# Reading a nanobody interface on a thioesterase

The starting design is a nanobody set against a patch of strands and loops on a thioesterase domain-containing protein from Pseudorhodoferax.

Target sequence: MSALATAVCDVPQGATSRSQAIALLDAALIQAALARNPAAQSVDVIDLHLGFVQPGGTGLQAEGQVTGGGRSVCFCEAELRDAAGQLVARAMATLRYRPSTSPGA

Starting nanobody: EVQLVESGGGLVQPGGSLRLSCVGSGRNFSDYLVGWYRQAPGQEPEFLARILKTGSTYYADSVKGRFTISRDLAKSTVYLQMDYLKPEDTAVYYCNAWRFFSTDSAWGQGTQVTVSS

Numbering is sequential along each chain, without an antibody numbering scheme. All structures and outcomes here are computed predictions, untested by experiment.

The binder's CDR3 loop lays Phe100 and Phe101 across target strands spanning Gln61 to Gln65 and Glu77 to Arg81. Its CDR2 loop and framework residues Tyr37 and Phe47 meet the target loop around Ala83 and Ala84. Each mutant is compared with the parent, the best design so far.

## Arginine 50 to lysine, tyrosine 58 to leucine, phenylalanine 100 to proline, phenylalanine 101 to isoleucine

Binder Arg50 hydrogen-bonds to the backbone of target Ala83, Tyr58 rests against that alanine, and both phenylalanines cover the strands. Do these replacements strengthen or weaken the complex?

Result: They are predicted to weaken it. No reliable pose emerges, perhaps because three broad rings disappear together.

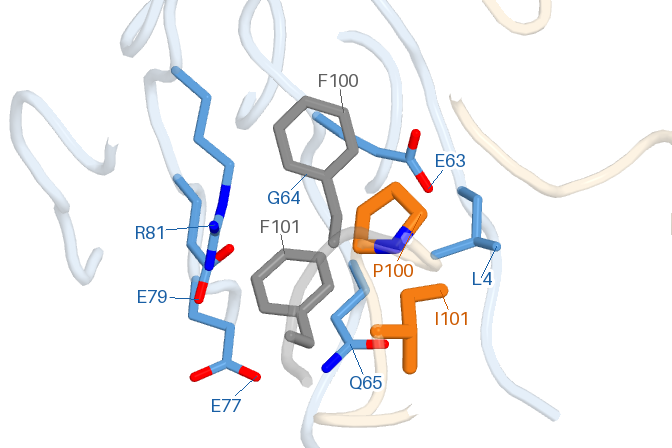
Phe101 to isoleucine and Phe100 to proline, overlaid on the parent's pose near target Glu63 and Glu79, with old side chains gray, new ones orange and target residues blue. These views use one predicted model apiece and draw its polar contacts as dashes; a bond that most other predictions lack is treated as absent in the text.

## Leucine 33 to phenylalanine, leucine 52 to tyrosine, phenylalanine 100 to arginine, serine 102 to glycine

Binder Leu33, in CDR1, grazes target Gln61, which Leu52 and Phe100 contact more fully. Ser102 brushes target Arg81. Does this set reduce affinity?

Result: Yes, predicted affinity falls, and the placement is uncertain. Arginine at 100 could clash in charge with target Arg81, though its effect is not isolated.

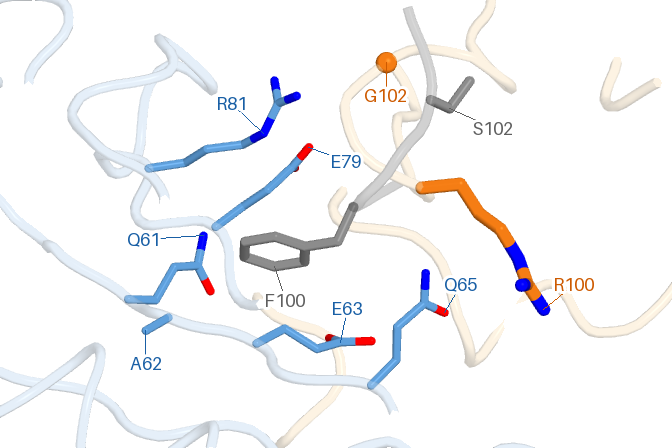
Phe100 to arginine and Ser102 to glycine, overlaid on the parent's pose near target Glu63 and Arg81.

## Leucine 33 to asparagine, leucine 52 to phenylalanine, lysine 53 to arginine, aspartate 104 to arginine

Both binder leucines lie by target Gln61, Lys53 forms a salt bridge with target Glu63, and Asp104 has no lasting partner. Is the binder improved?

Result: It appears not; predicted binding worsens. Without a dependable pose, the cause stays unclear.

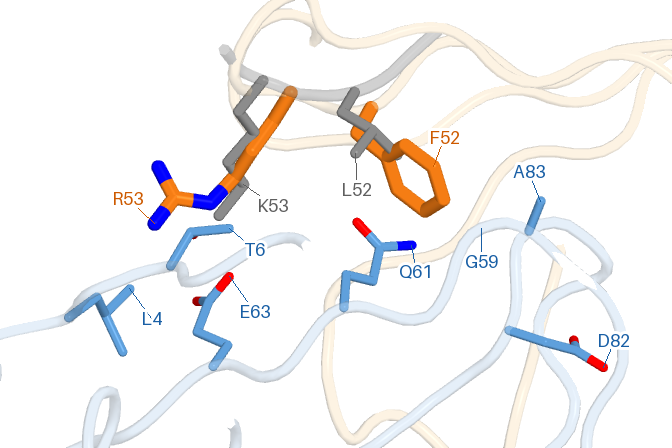
Leu52 to phenylalanine and Lys53 to arginine, overlaid on the parent's pose near target Gln61 and Glu63.

## Arginine 50 to lysine, leucine 52 to asparagine, phenylalanines 100 and 101 to leucine

These binder residues meet target Ala83, Gln61 and the strands. What is the likely effect?

Result: Likely a loss in binding, with no clear pose. Leucine is hydrophobic but may cover the strands less well than a flat ring.

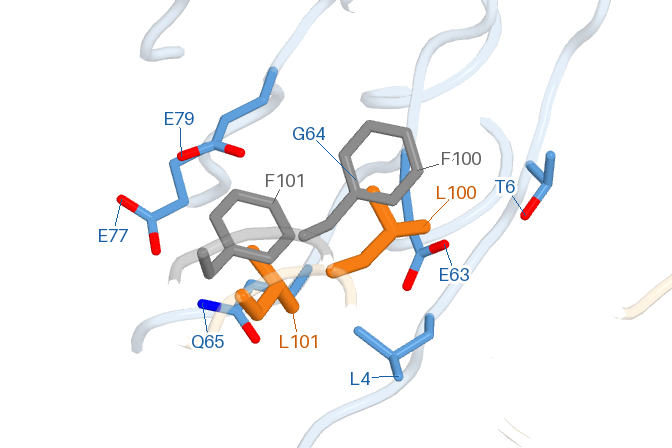
Phe100 and Phe101 to leucine, overlaid on the parent's pose near target Glu63 and Glu79.

## Serine 102 to threonine

Binder Ser102 only skims target Arg81. How does binding shift, if at all, with an added methyl group?

Result: Predicted binding hardly shifts, and the parent stays. Thr102 makes no persistent contact, suggesting a peripheral position.

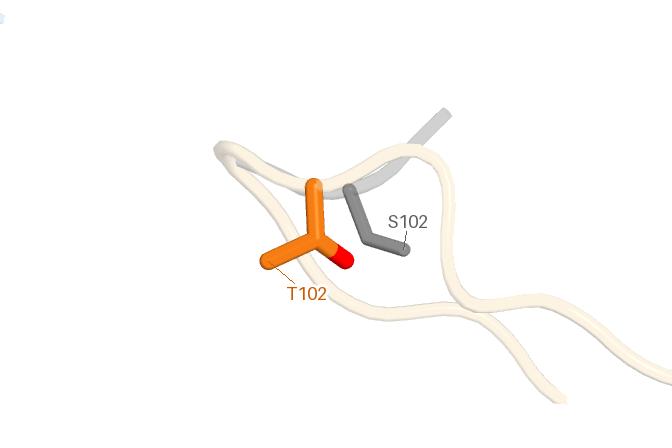
Ser102 to threonine, with no target residue near enough to draw.

## Arginine 50 to asparagine, tyrosine 58 to phenylalanine, phenylalanine 100 to leucine, serine 102 to lysine

Binder Arg50 and Tyr58 meet target Ala83, while Phe100 and Ser102 lie by target Arg81. Is the complex strengthened or weakened?

Result: Weakened, in the prediction, and the pose is unresolved. Asparagine may be too short to reach the backbone, but any replacement could contribute.

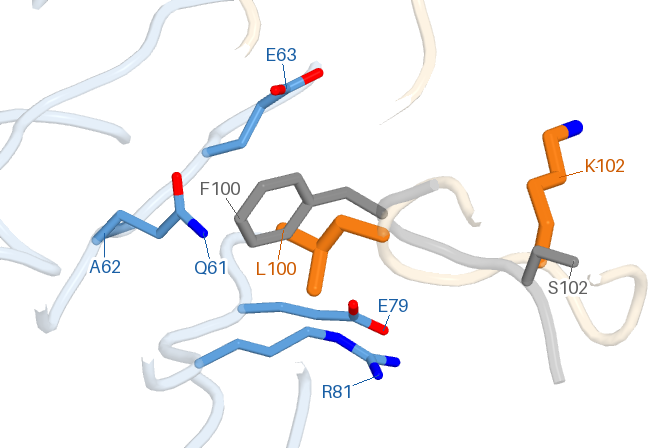
Phe100 to leucine and Ser102 to lysine, overlaid on the parent's pose near target Glu79 and Arg81.

## Tyrosine 58 to isoleucine

Binder Tyr58 hydrogen-bonds to target Asp10 and lies against Gly59 and Ala83. Does isoleucine reduce affinity?

Result: Yes, computed affinity drops, leaving no trustworthy pose. Glycine and alanine expose the target's backbone, which a flat ring may cover better than a branched side chain.

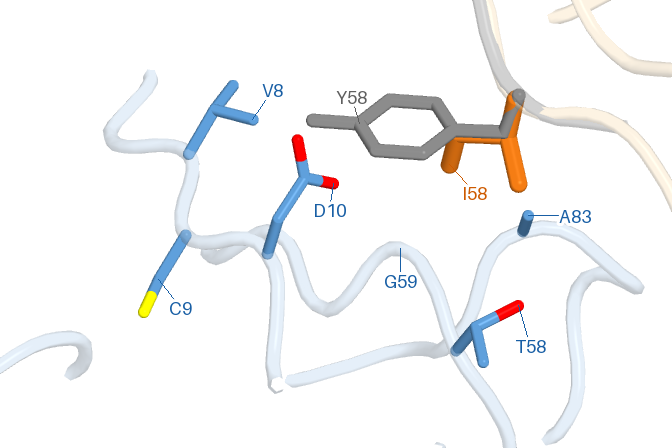
Tyr58 to isoleucine, overlaid on the parent's pose near target Asp10, Gly59 and Ala83.

## Leucine 52 to tryptophan, lysine 53 to arginine, tyrosine 58 to phenylalanine, tryptophan 98 to phenylalanine

Binder Leu52 touches target Gln61, Lys53 pairs with Glu63, Tyr58 bonds to Asp10, and Trp98 rests on Arg81 and Gly85. Is the binder improved?

Result: It appears so, by a large predicted margin, and this mutant becomes the parent. Trp52 keeps target Gln61 and adds Gly59, Asp82 and Ala83. Phe58 gives up the Asp10 bond but adds target Thr58, while Arg53 and Phe98 keep their predecessors' partners. The wider reach of tryptophan plausibly helps, although the credit belongs to the set.

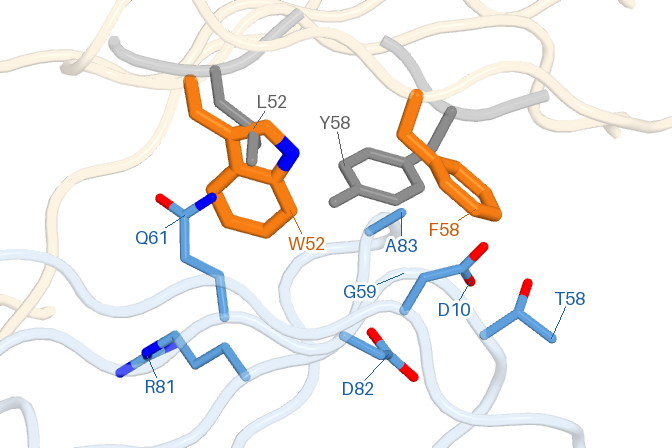
Tyr58 to phenylalanine and Leu52 to tryptophan, near target Gly59, Gln61 and Ala83.

## Leucine 33 to proline, arginine 50 to isoleucine, arginine 53 to tyrosine, phenylalanine 58 to histidine

Binder Leu33 grazes target Gln61, Arg50 and Phe58 meet Ala83, and Arg53 pairs with Glu63. What is the likely effect?

Result: Likely a large loss in binding, with no settled pose. Removing both arginines' polar links may contribute, as may proline's constraint on the backbone.

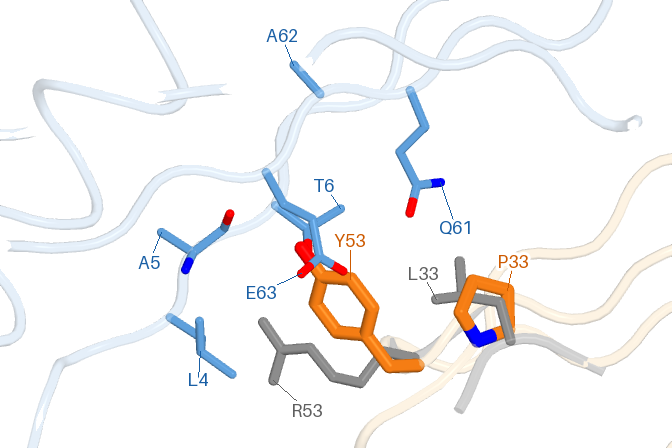
Arg53 to tyrosine and Leu33 to proline, overlaid on the parent's pose near target Gln61 and Glu63.

## Arginine 50 to leucine, tryptophan 52 to phenylalanine, phenylalanine 100 to histidine, phenylalanine 101 to leucine

The first two binder residues meet target Ala83, and the others cover the strands. How does binding shift, if at all?

Result: Predicted binding shifts sharply downward, and the pose is unreliable. Smaller side chains probably loosen both patches at once.

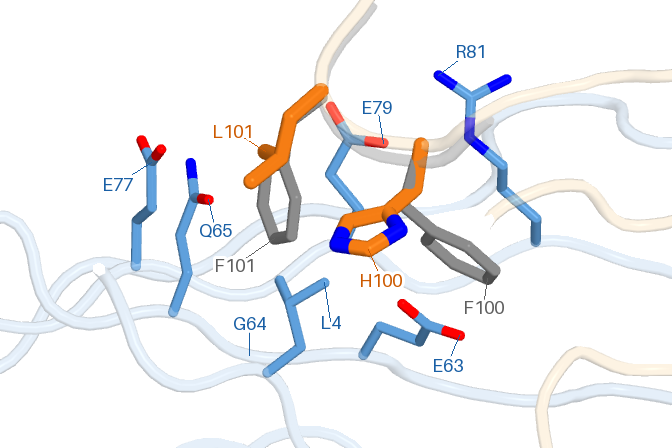
Phe101 to leucine and Phe100 to histidine, overlaid on the parent's pose near target Glu63 and Glu79.

## Arginine 50 to leucine

Binder Arg50 donates a hydrogen bond to the backbone of target Ala83. Does this replacement alone strengthen or weaken the complex?

Result: It is predicted to weaken it. Leu50 touches that alanine but cannot supply the bond, and binder Trp52 and Phe58 lose their contact with it. Binder Ser102 gains a backbone hydrogen bond to target Arg81, apparently too little to compensate. Arginine may hold the target loop against the neighboring rings.

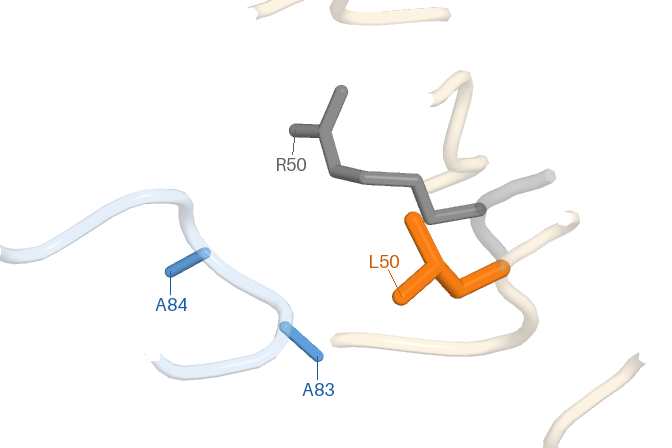
Arg50 to leucine, beside target Ala83 and Ala84.

## Phenylalanine 100 to tyrosine

Binder Phe100 lies over target Gln61, Ala62, Glu63, Glu79 and Arg81. Does adding a hydroxyl reduce affinity?

Result: No, predicted affinity stays about level, and the parent is kept. Tyr100 hydrogen-bonds to the backbone of target Gln61 and retains the other contacts. The bond may only repay the cost of removing water from the hydroxyl.

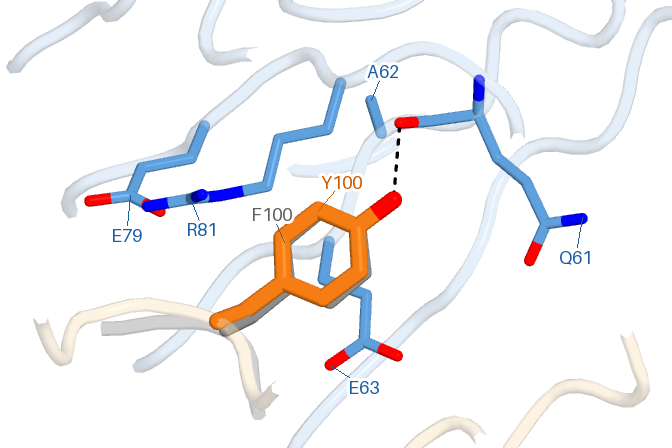
Phe100 to tyrosine, near target Gln61, Glu63 and Arg81.

## Aspartate 31 to alanine, leucine 33 to valine, serine 56 to glycine, phenylalanine 100 to leucine

Binder Asp31 has no regular partner, Leu33 and Ser56 brush target Gln61, and Phe100 spans the strands. Is the binder improved?

Result: It appears not; predicted binding worsens greatly, with no convincing pose. Losing the ring at 100 is a natural suspect, since the other residues touch so little.

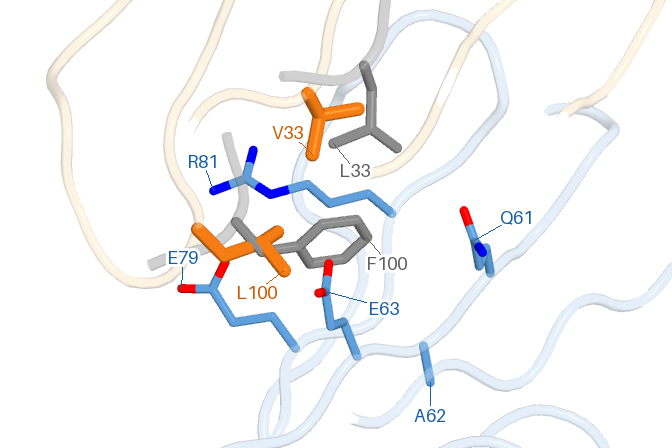
Phe100 to leucine and Leu33 to valine, near target Gln61 and Glu79.

## Aspartate 31 to glutamate, tryptophan 52 to leucine, phenylalanine 58 to tyrosine, phenylalanine 98 to tryptophan

Binder Asp31 makes no stable contact, Trp52 and Phe58 share target Gly59 and Ala83, and Phe98 meets Arg81 and Gly85. What is the likely effect?

Result: Likely a steep loss in binding, with the placement in doubt. Three starting residues return while Arg53 remains, suggesting that this arginine alone does not explain the earlier gain, though Glu31 complicates the comparison.

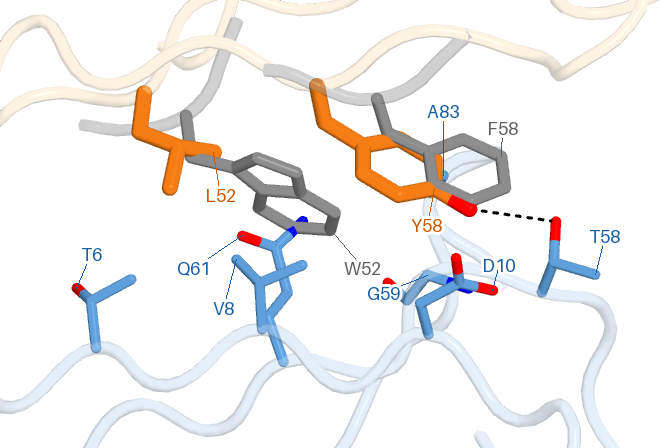
Phe58 to tyrosine and Trp52 to leucine, near target Gly59, Gln61 and Ala83.

## Tryptophan 52 to threonine, phenylalanine 98 to glycine, phenylalanine 100 to serine, phenylalanine 101 to isoleucine

These binder rings cover the target's strands and its loop from Asp82 to Gly85. How does binding shift, if at all?

Result: It shifts far downward in the prediction, and no firm pose is found. The smaller residues probably leave too little surface to pack.

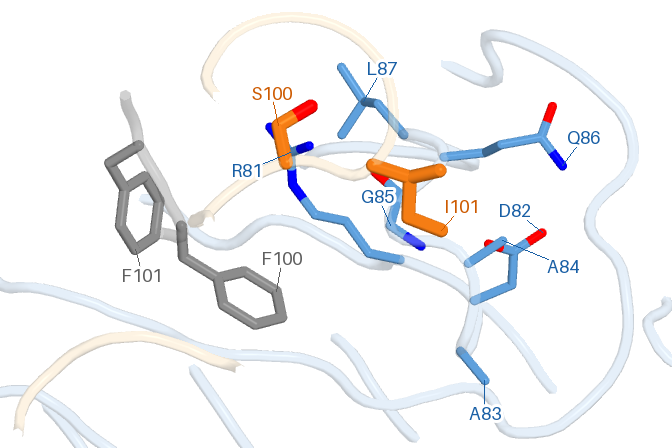
Phe101 to isoleucine and Phe100 to serine, overlaid on the parent's pose near target Arg81 and Gly85.

## Leucine 33 to alanine

Binder Leu33 makes only glancing contact with target Gln61. Does alanine strengthen or weaken the complex?

Result: It is predicted to strengthen it greatly, and the replacement is kept. Ala33 has no consistent target contact, so its contacts do not explain the gain. It may give neighboring side chains room to settle.

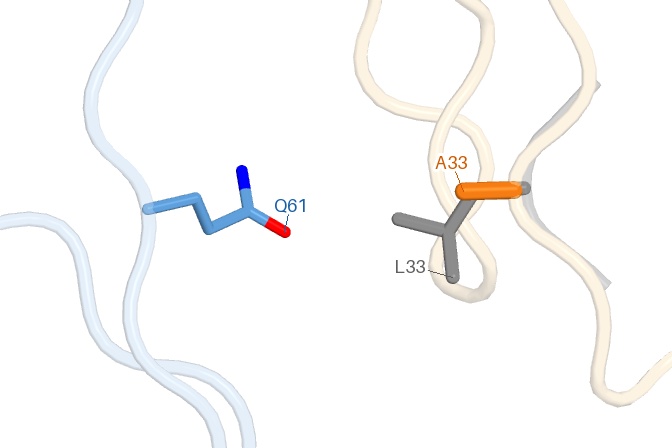
Leu33 to alanine, near target Gln61.

## The final design and what the target favors

The best design carries Ala33, Trp52, Arg53, Phe58 and Phe98. It is predicted to bind far better than the start, with moderate confidence in the interface.

Final nanobody: EVQLVESGGGLVQPGGSLRLSCVGSGRNFSDYAVGWYRQAPGQEPEFLARIWRTGSTFYADSVKGRFTISRDLAKSTVYLQMDYLKPEDTAVYYCNAFRFFSTDSAWGQGTQVTVSS

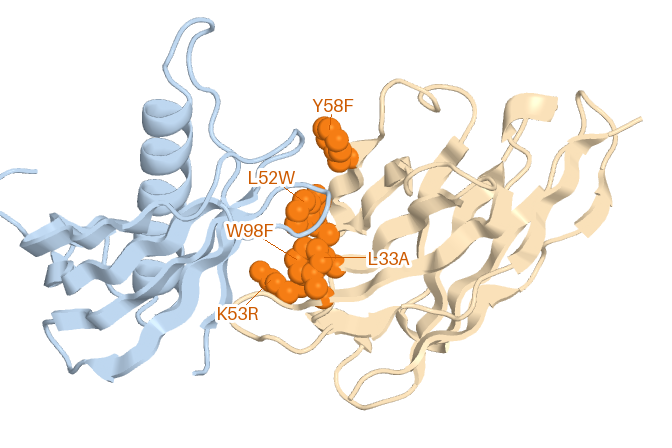
The whole final complex, with the target pale blue, the binder pale orange and side chains that differ from the start as orange spheres.

The predictions favor broad rings over the target's strands and loops. Binder Phe100, or tyrosine there, and Phe101 cover the strands around target Glu63 and Glu79, with Phe101 also making a backbone hydrogen bond to Glu79. Binder Trp52 and Phe58 close around target Ala83, and Phe98 rests on target Arg81 and Gly85.

Polar links accompany this packing. Binder Arg50 and Tyr37 bond to the backbone of target Ala83 and Ala84, respectively, and Ser56 bonds to target Gln61. Binder Arg53 pairs with target Glu63 and reaches Leu4 and Thr6.

The predictions also favor a small alanine at binder position 33. They argue against leucine at 50, isoleucine at 58 and, less certainly because those replacements came in groups, removing the rings at 52, 100 and 101.